# Side-chain changes in a nanobody designed against a DUF5615 family protein

Target, a DUF5615 family PIN-like protein from Thermomicrobium sp.: MQRTAGSPHVLAFLRDESAPKPLADWLERRGHRVVSLTELLPPGSPDDAVVAVAAREALIVLTCDQHFRDRQRHQHVAFLVLDIRPPQELIAIMERVVELIEAHSSWCQRNDHPFRATLTRNKYTVCR

Starting nanobody: QVQLVESGGGLVQAGGSLRLSCAASESLSSIFEIGWFRQAPGPEREFVATIRWNGGLTYYRNSVKGRFTISRDNAKNTVYLQMNNMKPEDTAVYYCAADKRKKPSLLSDFPYWGQGTQVTVSS

Predicted complex (target, then binder):
Amino acid sequence: MQRTAGSPHVLAFLRDESAPKPLADWLERRGHRVVSLTELLPPGSPDDAVVAVAAREALIVLTCDQHFRDRQRHQHVAFLVLDIRPPQELIAIMERVVELIEAHSSWCQRNDHPFRATLTRNKYTVCR
Amino acid sequence: QVQLVESGGGLVQAGGSLRLSCAASESLSSIFEIGWFRQAPGPEREFVATIRWNGGLTYYRNSVKGRFTISRDNAKNTVYLQMNNMKPEDTAVYYCAADKRKKPSLLSDFPYWGQGTQVTVSS
């Protein structure tokens, strides 16, 4: 007897403009939720507002902007920071690691640990 | 345990509308996230639309954005899916599903499910 998928494990991302729309579309086709920053905040909103809404709504900030890793300013933000690259390359990398990302997020939730990670061409790196 | 009961399914012609209802056995304010999944012939259920406990954030599958609207009536403990401009590819069994965790979660896990209601869109 093969186990069914049972309850879906659905990630929720807050995408800023730097994260390519084709990647967001790919995540949605895979069953995850992606909300665009412009759906929640006015254009040009400061990072503090972005972090506040992401925390309140339990969203992972999906971005190419490396400054979200600034621990002094963004101590409790959940993020997945992407290296800048063509959208097809990002999707190919995501296909290889998405199950690891899902497992890592589940571990963070069980352990009350903020999800923080960086994805480069060569590796998926957990950030403290 | 949350019990969920769907209603409103049926047969509709392409371009038509249906409204699904999901009655919850508990106050919707005690449910973190609730919404709709669907299953066409095949093994996988797919996300359609969800709404979070504060009512301020809704999520839609791209193929239904602009056609479907999820809403909630806290007084009736009921969530609705208004489906407009329906297409044959919307044909599926529609399930209401809920996550009752007490604090926000980066990963939604929907442990509570209704029995499903069949929606069929004819051309």
């Amino acid at each position: 007897m093969q186990r069914t998928a049972g309850s879906p494990h659905v990630l929720a991302f807050l995408r800023d403009e730097s994260a390519p729309k084709p990647l967001a579309d790919w995540l949605e086709r895979r069953g995850h939720r992606v909300v665009s920053l412009t759906e929640l905040l006015p254009p040009g909103s400061p990072d503090d507002a972005v972090v506040a809404v992401a925390a309140r709504e339990a969203l992972i900030v999906l971005t190419c902007d490396q400054h979200f890793r600034d621990r002094q300013r963004h101590q409790h933000v959940a993020f997945l920071v992407l290296d800048i690259r063509p959208p097809q390359e990002l999707i190919a990398i995501m296909e290889r690691v998405v199950e690891l990302i899902e497992a890592h997020s589940s571990w963070c939730q069980r352990n009350d640990h903020p999800f923080r990670a960086t994805l480069t061409r060569n590796k998926y790196t957990v950030c403290r | 345990q949350v019990q969920l009961v769907e209603s409103g399914g049926g047969l509709v012609q392409a371009g038509g509308s249906l409204r699904l209802s999901c009655a919850a056995s508990e106050s919707l304010s005690s449910i973190f996230e609730i919404g709709w999944f669907r299953q066409a012939p095949g093994p996988e259920r797919e996300f359609v639309a969800t709404i979070r406990w504060n009512g301020g954030l809704t999520y839609y599958r791209n193929s239904v954005k602009g056609r479907f609207t999820i809403s909630r009536d806290n007084a009736k403990n009921t969530v609705y899916l208004q489906m407009n401009n329906m297409k044959p590819e919307d044909t599926a069994v529609y399930y209401c599903a809920a996550d009752k965790r007490k604090k926000p979660s980066l990963l939604s896990d929907f442990p509570y499910w209704g029995q499903g209601t069949q929606v069929t869109v004819s051309s």

The site comprised a loop and strand spanning target Ser7 to Ala12, a neighbouring surface including Arg33, Val35 and Arg56 to Ile60, and a helix and loop running from Glu102 to Phe115. Numbering is sequential along each chain, not by an antibody scheme. All structures and binding effects came from computation, not measurement. The starting nanobody, which could not be placed reliably on the target, was the first lead.

## Round 1: N54G and D109G

N54G in CDR2 and D109G in CDR3 yielded a binder predicted to grip less firmly than the current lead. Neither design had a dependable pose, so contacts could not explain the difference.

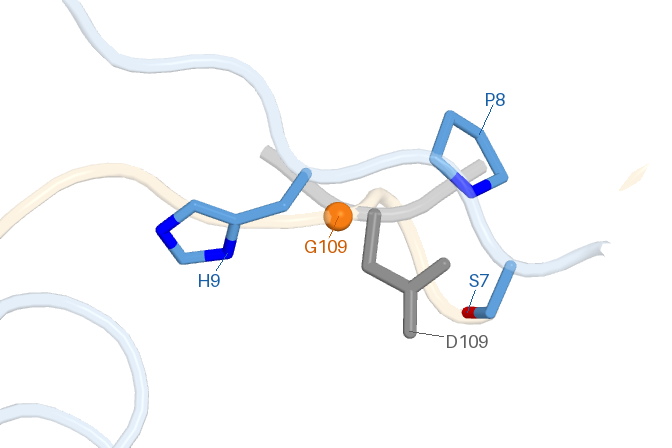
D109G near target Ser7, Pro8 and His9, with the old side chain gray, the new orange and target residues blue. Throughout, dashed lines are the polar contacts of just the one model drawn; some don't hold up in repeat predictions, and the text doesn't count them.

## Round 2: P104Y

With P104Y in CDR3, predicted binding improved. A credible pose emerged, with binder Tyr104 lying against target Asp112, His113 and Pro114 and hydrogen-bonding to the Phe115 backbone. Unlike proline, tyrosine offers a broad aromatic face and hydrogen-bond donors, which plausibly anchored CDR3. The change was kept.

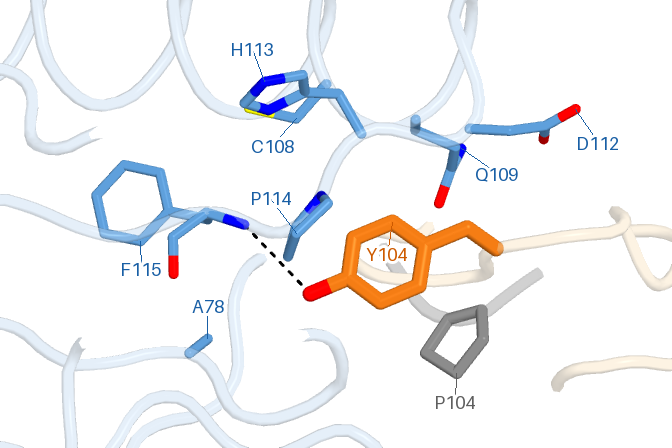
P104Y near target Asp112 to Phe115, with the old binder overlaid on the new pose.

## Round 3: L107T

L107T in CDR3 was computed to destabilize binding. Binder Leu107 had contacted target His9, Leu11, Ser105 and Ser106, with a backbone hydrogen bond to Gln109. In a shifted pose, threonine instead met target Val10 and bonded to the Pro8 backbone. It was probably too short to bridge strand and helix.

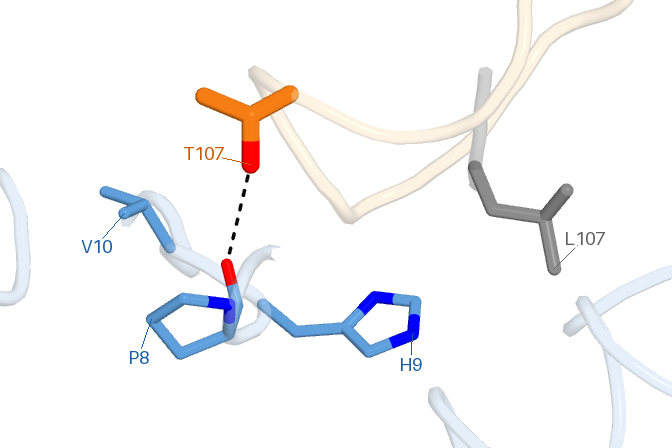
L107T near target Pro8, His9 and Val10, with the old binder overlaid on the new pose.

## Round 4: K103H

The K103H variant was predicted to perform far worse than the current lead. Binder Lys103 had rested against target Asp112, and histidine left no reliable pose. A flexible, positive side chain may suit this acidic neighbour better than a mostly neutral ring.

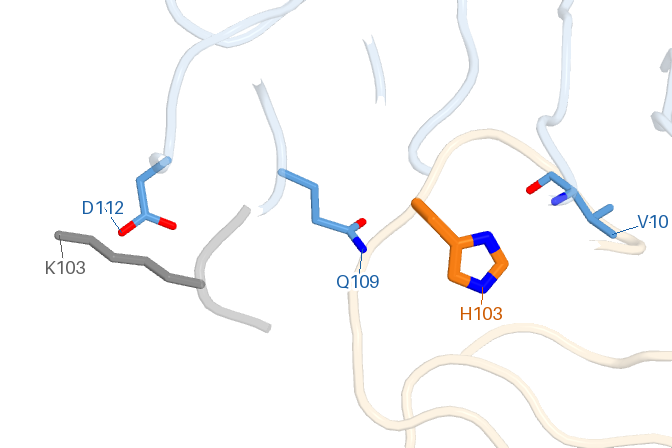
K103H near target Gln109 and Asp112, with the variant overlaid on the earlier pose.

## Round 5: R101N, K102G, Y104P and L107T

R101N, K102G, Y104P and L107T gave a much weaker predicted grip. Binder Arg101 had lacked a steady partner, but Lys102 had touched target Gln109, and Tyr104 and Leu107 had both packed extensively. The pose became uncertain, as might follow from undoing P104Y and repeating L107T.

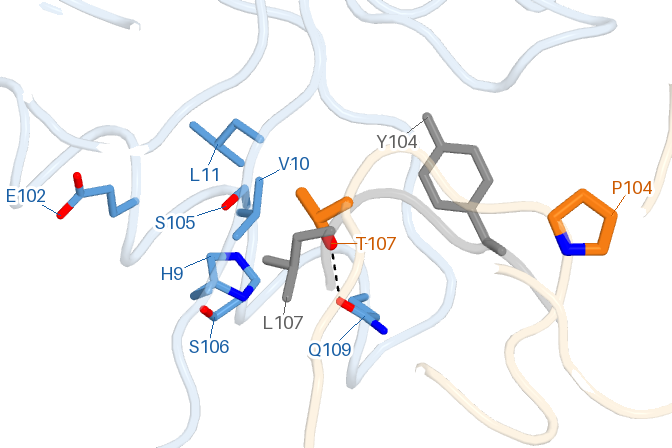
L107T and Y104P with target His9, Leu11, Ser105 and Gln109.

## Round 6: R101K, L106T, S108T and D109E

Under R101K, L106T, S108T and D109E, all in CDR3, modelled binding strengthened. Binder Asp109 had only grazed target His9, whereas the longer glutamate packed against it and hydrogen-bonded to target Ser106. Binder Thr106 retained target Ile60 and Phe115 but lost Ser105. Binder Thr108 preserved a backbone pairing with target Val10, and Lys101 had no steady partner.

Elsewhere, binder Phe37 and Phe110 gained contact with target Pro8, and binder Arg52 no longer lay close to the like-charged target Arg33. The glutamate's reach was a plausible contributor, though no change was isolated. All four were carried forward.

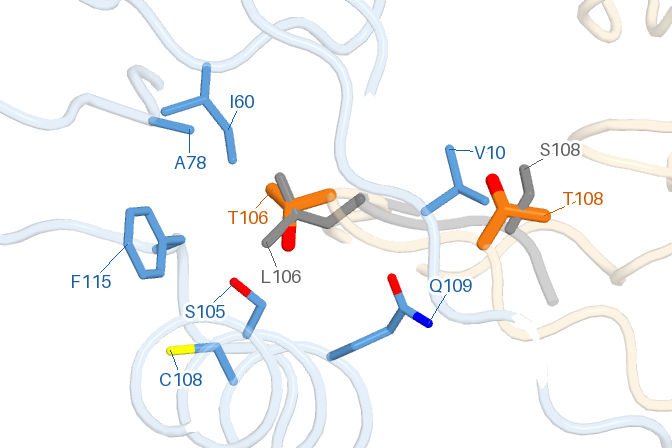
L106T and S108T with target Val10, Ile60, Ser105 and Phe115.

## Round 7: S105A and L107T

S105A with L107T was strongly destabilizing in the prediction. Binder position 105 made only glancing contacts before and after. Binder Thr107 gained a hydrogen bond to target Ser105 but lost Val10, Leu11 and Ser106, suggesting that reduced packing was the larger problem.

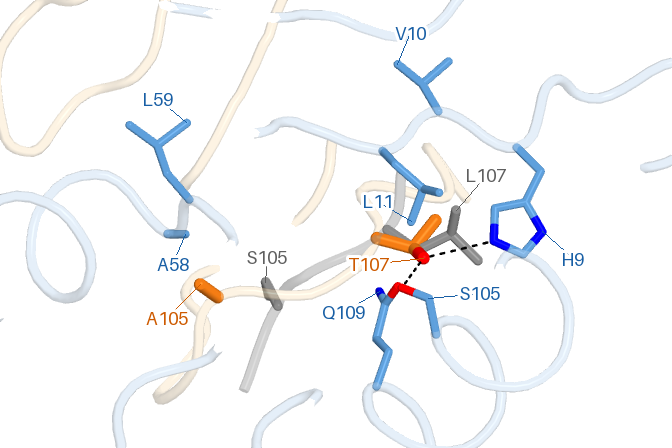
L107T and S105A with target Val10, Leu11, Ala58 and Ser105.

## Round 8: E33D, K102L, T106V and P111A

The variant carrying E33D, K102L, T106V and P111A fared far worse than the current lead in predicted binding. Binder Asp33 kept the CDR1 salt bridge to target Arg33, Leu102 still touched target Gln109, and Ala111 merely brushed the target. However, the pose shifted: binder Val106 lost target Ile60 and the Gln109 backbone bond, and binder Arg52 lost its bond to target Ala58. No single cause could be assigned.

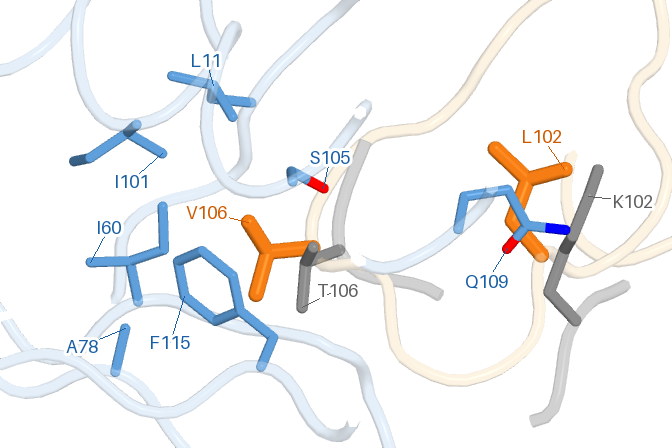
T106V and K102L with target Ile60, Ser105, Gln109 and Phe115.

## Round 9: W53K, K101D, T106V and E109L

W53K, K101D, T106V and E109L produced a binder expected to hold far less firmly. Binder Leu109 still met target His9 but could not hydrogen-bond to Ser106, and binder Val106 lost the backbone bond to target Gln109. Binder Lys53 gave up a faint contact with target Arg56, while position 101 stayed unengaged. The missing hydrogen bonds may have contributed.

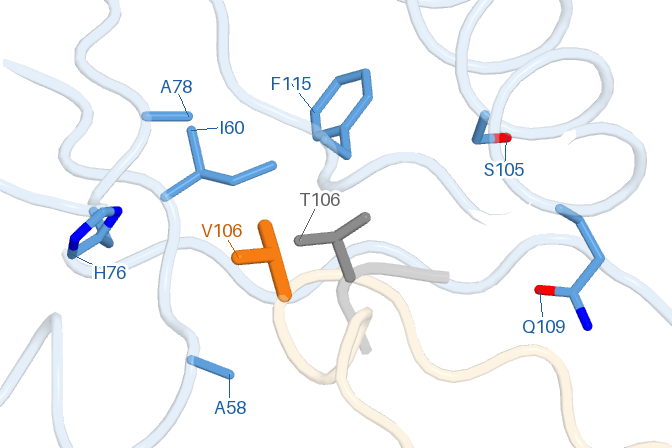
T106V with target Ile60, Gln109 and Phe115.

## Round 10: K102G and L107T

After K102G and L107T, predicted binding deteriorated sharply. No trustworthy pose remained. Glycine removed the side chain that had touched target Gln109 and may have loosened CDR3, compounding the loss of leucine.

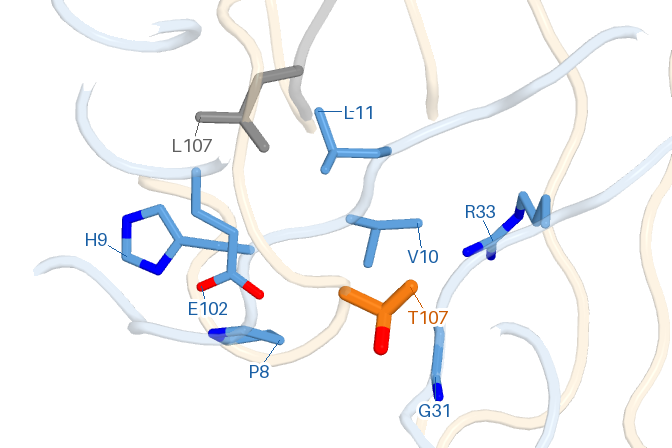
L107T near target His9, Val10 and Leu11, with the variant overlaid on the earlier pose.

## Round 11: T50V and Y59F

T50V and Y59F in CDR2 were computed to be destabilizing. Each removed a hydroxyl. Binder Val50 could not reproduce threonine's hydrogen bond to target Arg33, although binder Phe59 still packed on that arginine and added Ala12. The pose shifted, and binder Lys102 and Lys103 lost their contacts. Target Arg33 appeared to favor a polar partner.

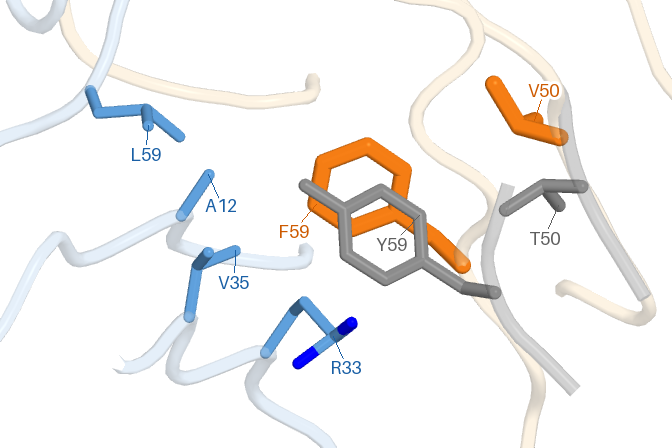
Y59F and T50V with target Ala12, Arg33 and Val35.

## Round 12: L107T

L107T alone, now in the round 6 background, was predicted to perform far worse than the current lead. Binder Thr107 again exchanged packing on target Val10, Leu11 and Ser106 for a hydrogen bond to Ser105, and binder Thr106 lost target Phe115. This change was therefore sufficient for a large loss, probably because one polar bond could not replace leucine's hydrophobic bulk.

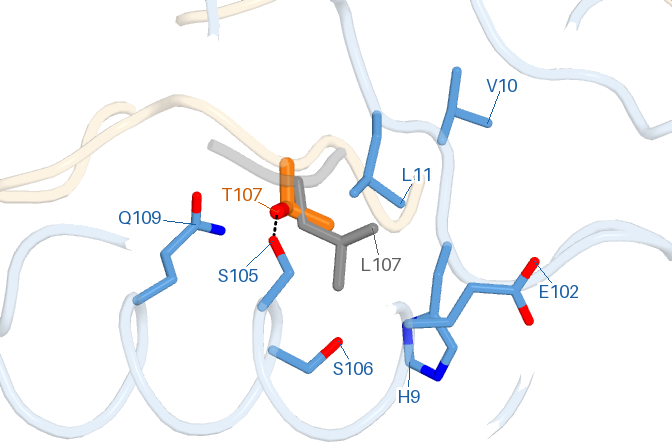
L107T with target His9, Val10, Leu11, Ser105 and Ser106.

## Round 13: W53K, N54S, L107T and E109V

W53K, N54S, L107T and E109V yielded a far looser modelled grip. The binder could no longer be placed with confidence. Besides Leu107, the changes replaced binder Asn54 and Glu109, which had hydrogen-bonded to target Glu57 and Ser106 respectively. L107T alone could have accounted for the decline.

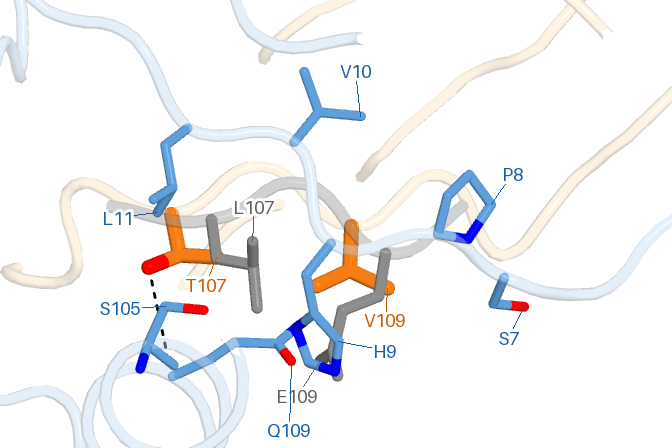
L107T and E109V with target His9, Val10, Leu11 and Ser105.

## Round 14: R52V

With R52V in CDR2, predicted binding fell steeply. Binder Arg52 had hydrogen-bonded to the backbone of target Glu57 and Ala58, and valine left the pose unresolved. Its short, nonpolar side chain presumably could not substitute for a long hydrogen-bond donor.

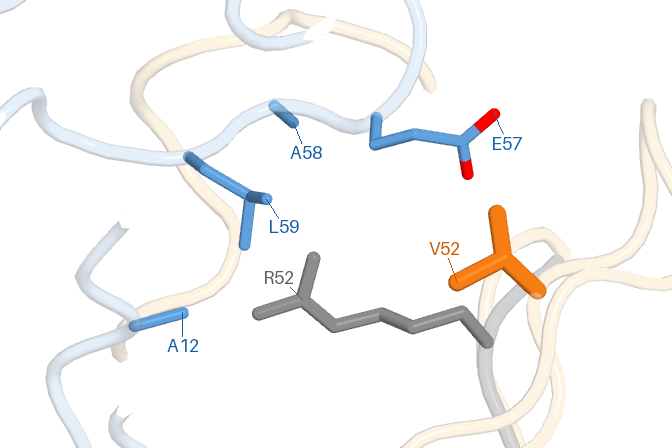
R52V with target Glu57, Ala58 and Leu59.

## Round 15: W53N and L107Y

W53N with L107Y was predicted to be severely destabilizing. Binder Asn53 lost tryptophan's light touch on target Arg56, while Tyr107 met target His9, Ser106 and Gln109 but not Val10 or Leu11. In the shifted pose, binder Tyr104 lost target His113 and Pro114. The ring may have been too bulky for leucine's place.

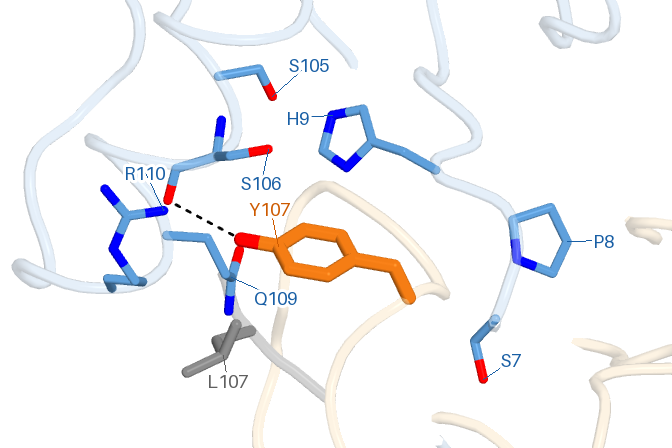
L107Y near target His9, Ser106 and Gln109, with the old binder overlaid on the new pose.

## Round 16: L57Y and Y59D

The L57Y and Y59D variant fell far below the current lead in computed binding. Binder Leu57 had packed against target Glu57 and Leu59, and binder Tyr59 against target Arg33. No dependable pose survived. Crowding at position 57 or loss of the ring at 59 could have been responsible.

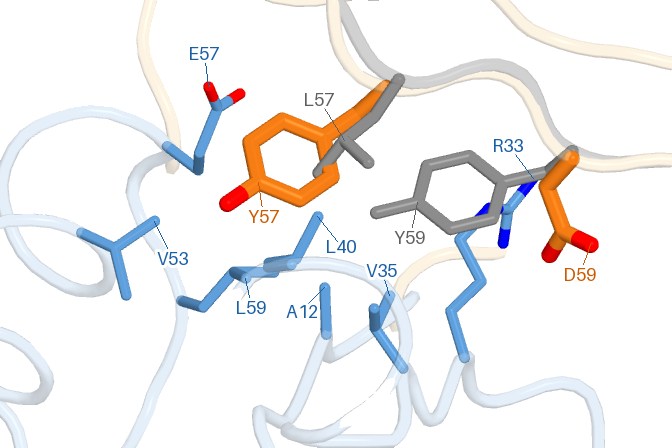
L57Y and Y59D near target Arg33, Glu57 and Leu59, with the variant overlaid on the earlier pose.

## Round 17: E109T and P111Q

E109T and P111Q gave a binder predicted to grip less firmly. Binder Thr109 retained target His9 but lost the hydrogen bond to Ser106, consistent with insufficient reach. Binder position 111 had no steady contact in either form, and Thr106 lost target Phe115.

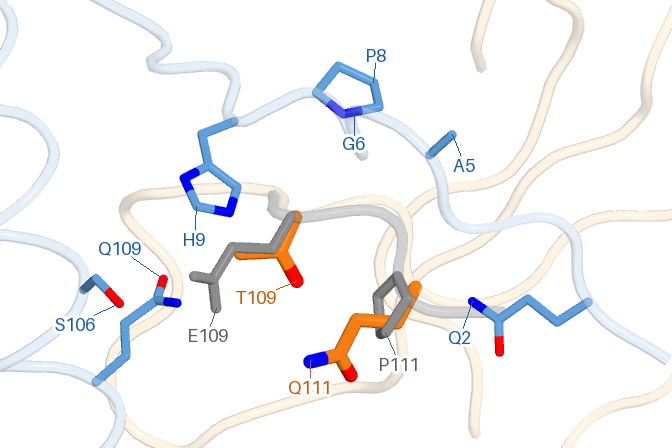
E109T and P111Q with target Pro8, His9 and Ser106.

## Round 18: T106L and T108S

With T106L and T108S, predicted binding improved. Binder Leu106 added target Ala58 to its packing on Ile60 and Phe115 and kept the backbone bond to Gln109. Binder Ser108 paired with the target Val10 backbone as threonine had. Fuller hydrophobic packing was the likelier explanation, though untested alone. Both reversions were kept, implying that the gain in round 6 had come from R101K, D109E or both.

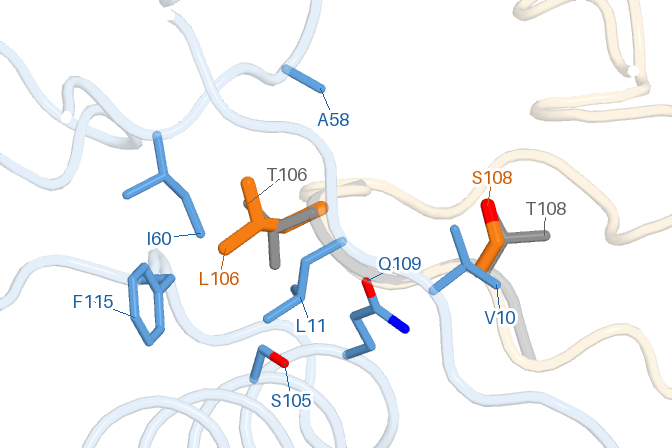
T106L and T108S with target Val10, Ala58, Ile60 and Phe115.

## The final design

The round 18 design was the best overall, differing from the start by R101K, P104Y and D109E. It was predicted to bind far better than the starting nanobody, with moderate confidence in the interface.

Final sequence: QVQLVESGGGLVQAGGSLRLSCAASESLSSIFEIGWFRQAPGPEREFVATIRWNGGLTYYRNSVKGRFTISRDNAKNTVYLQMNNMKPEDTAVYYCAADKKKKYSLLSEFPYWGQGTQVTVSS

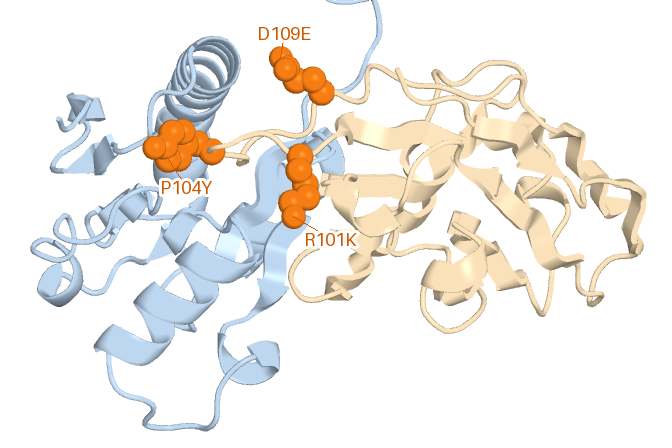
The final complex, with the target pale blue, the binder pale orange and side chains differing from the start as orange spheres.

## What the target wants from a binder

The predictions favored an interface carried by CDR3. The clearest preferences were binder Tyr104 against the target Asp112 to Pro114 loop, Leu107 between the target's early strand and its helix, and Lys103 rather than histidine. Grouped changes also supported binder Leu106 against target Ile60 and Phe115, and Glu109 reaching target His9 and Ser106. Binder position 108 contributed through its backbone.

Outside CDR3, the models favored binder Arg52, although its backbone bonds were not evident in the final pose. Binder Glu33, Thr50 and Tyr59 gave target Arg33 a counter-charge, a hydroxyl and an aromatic face, while framework Phe37 and Trp113 covered target Pro8.

The predictions argued against threonine at binder position 107, proline at 104 and valine at 52. On weaker evidence, they also disfavored tyrosine at 107 and removal of the hydrogen-bonding groups at 50 and 109.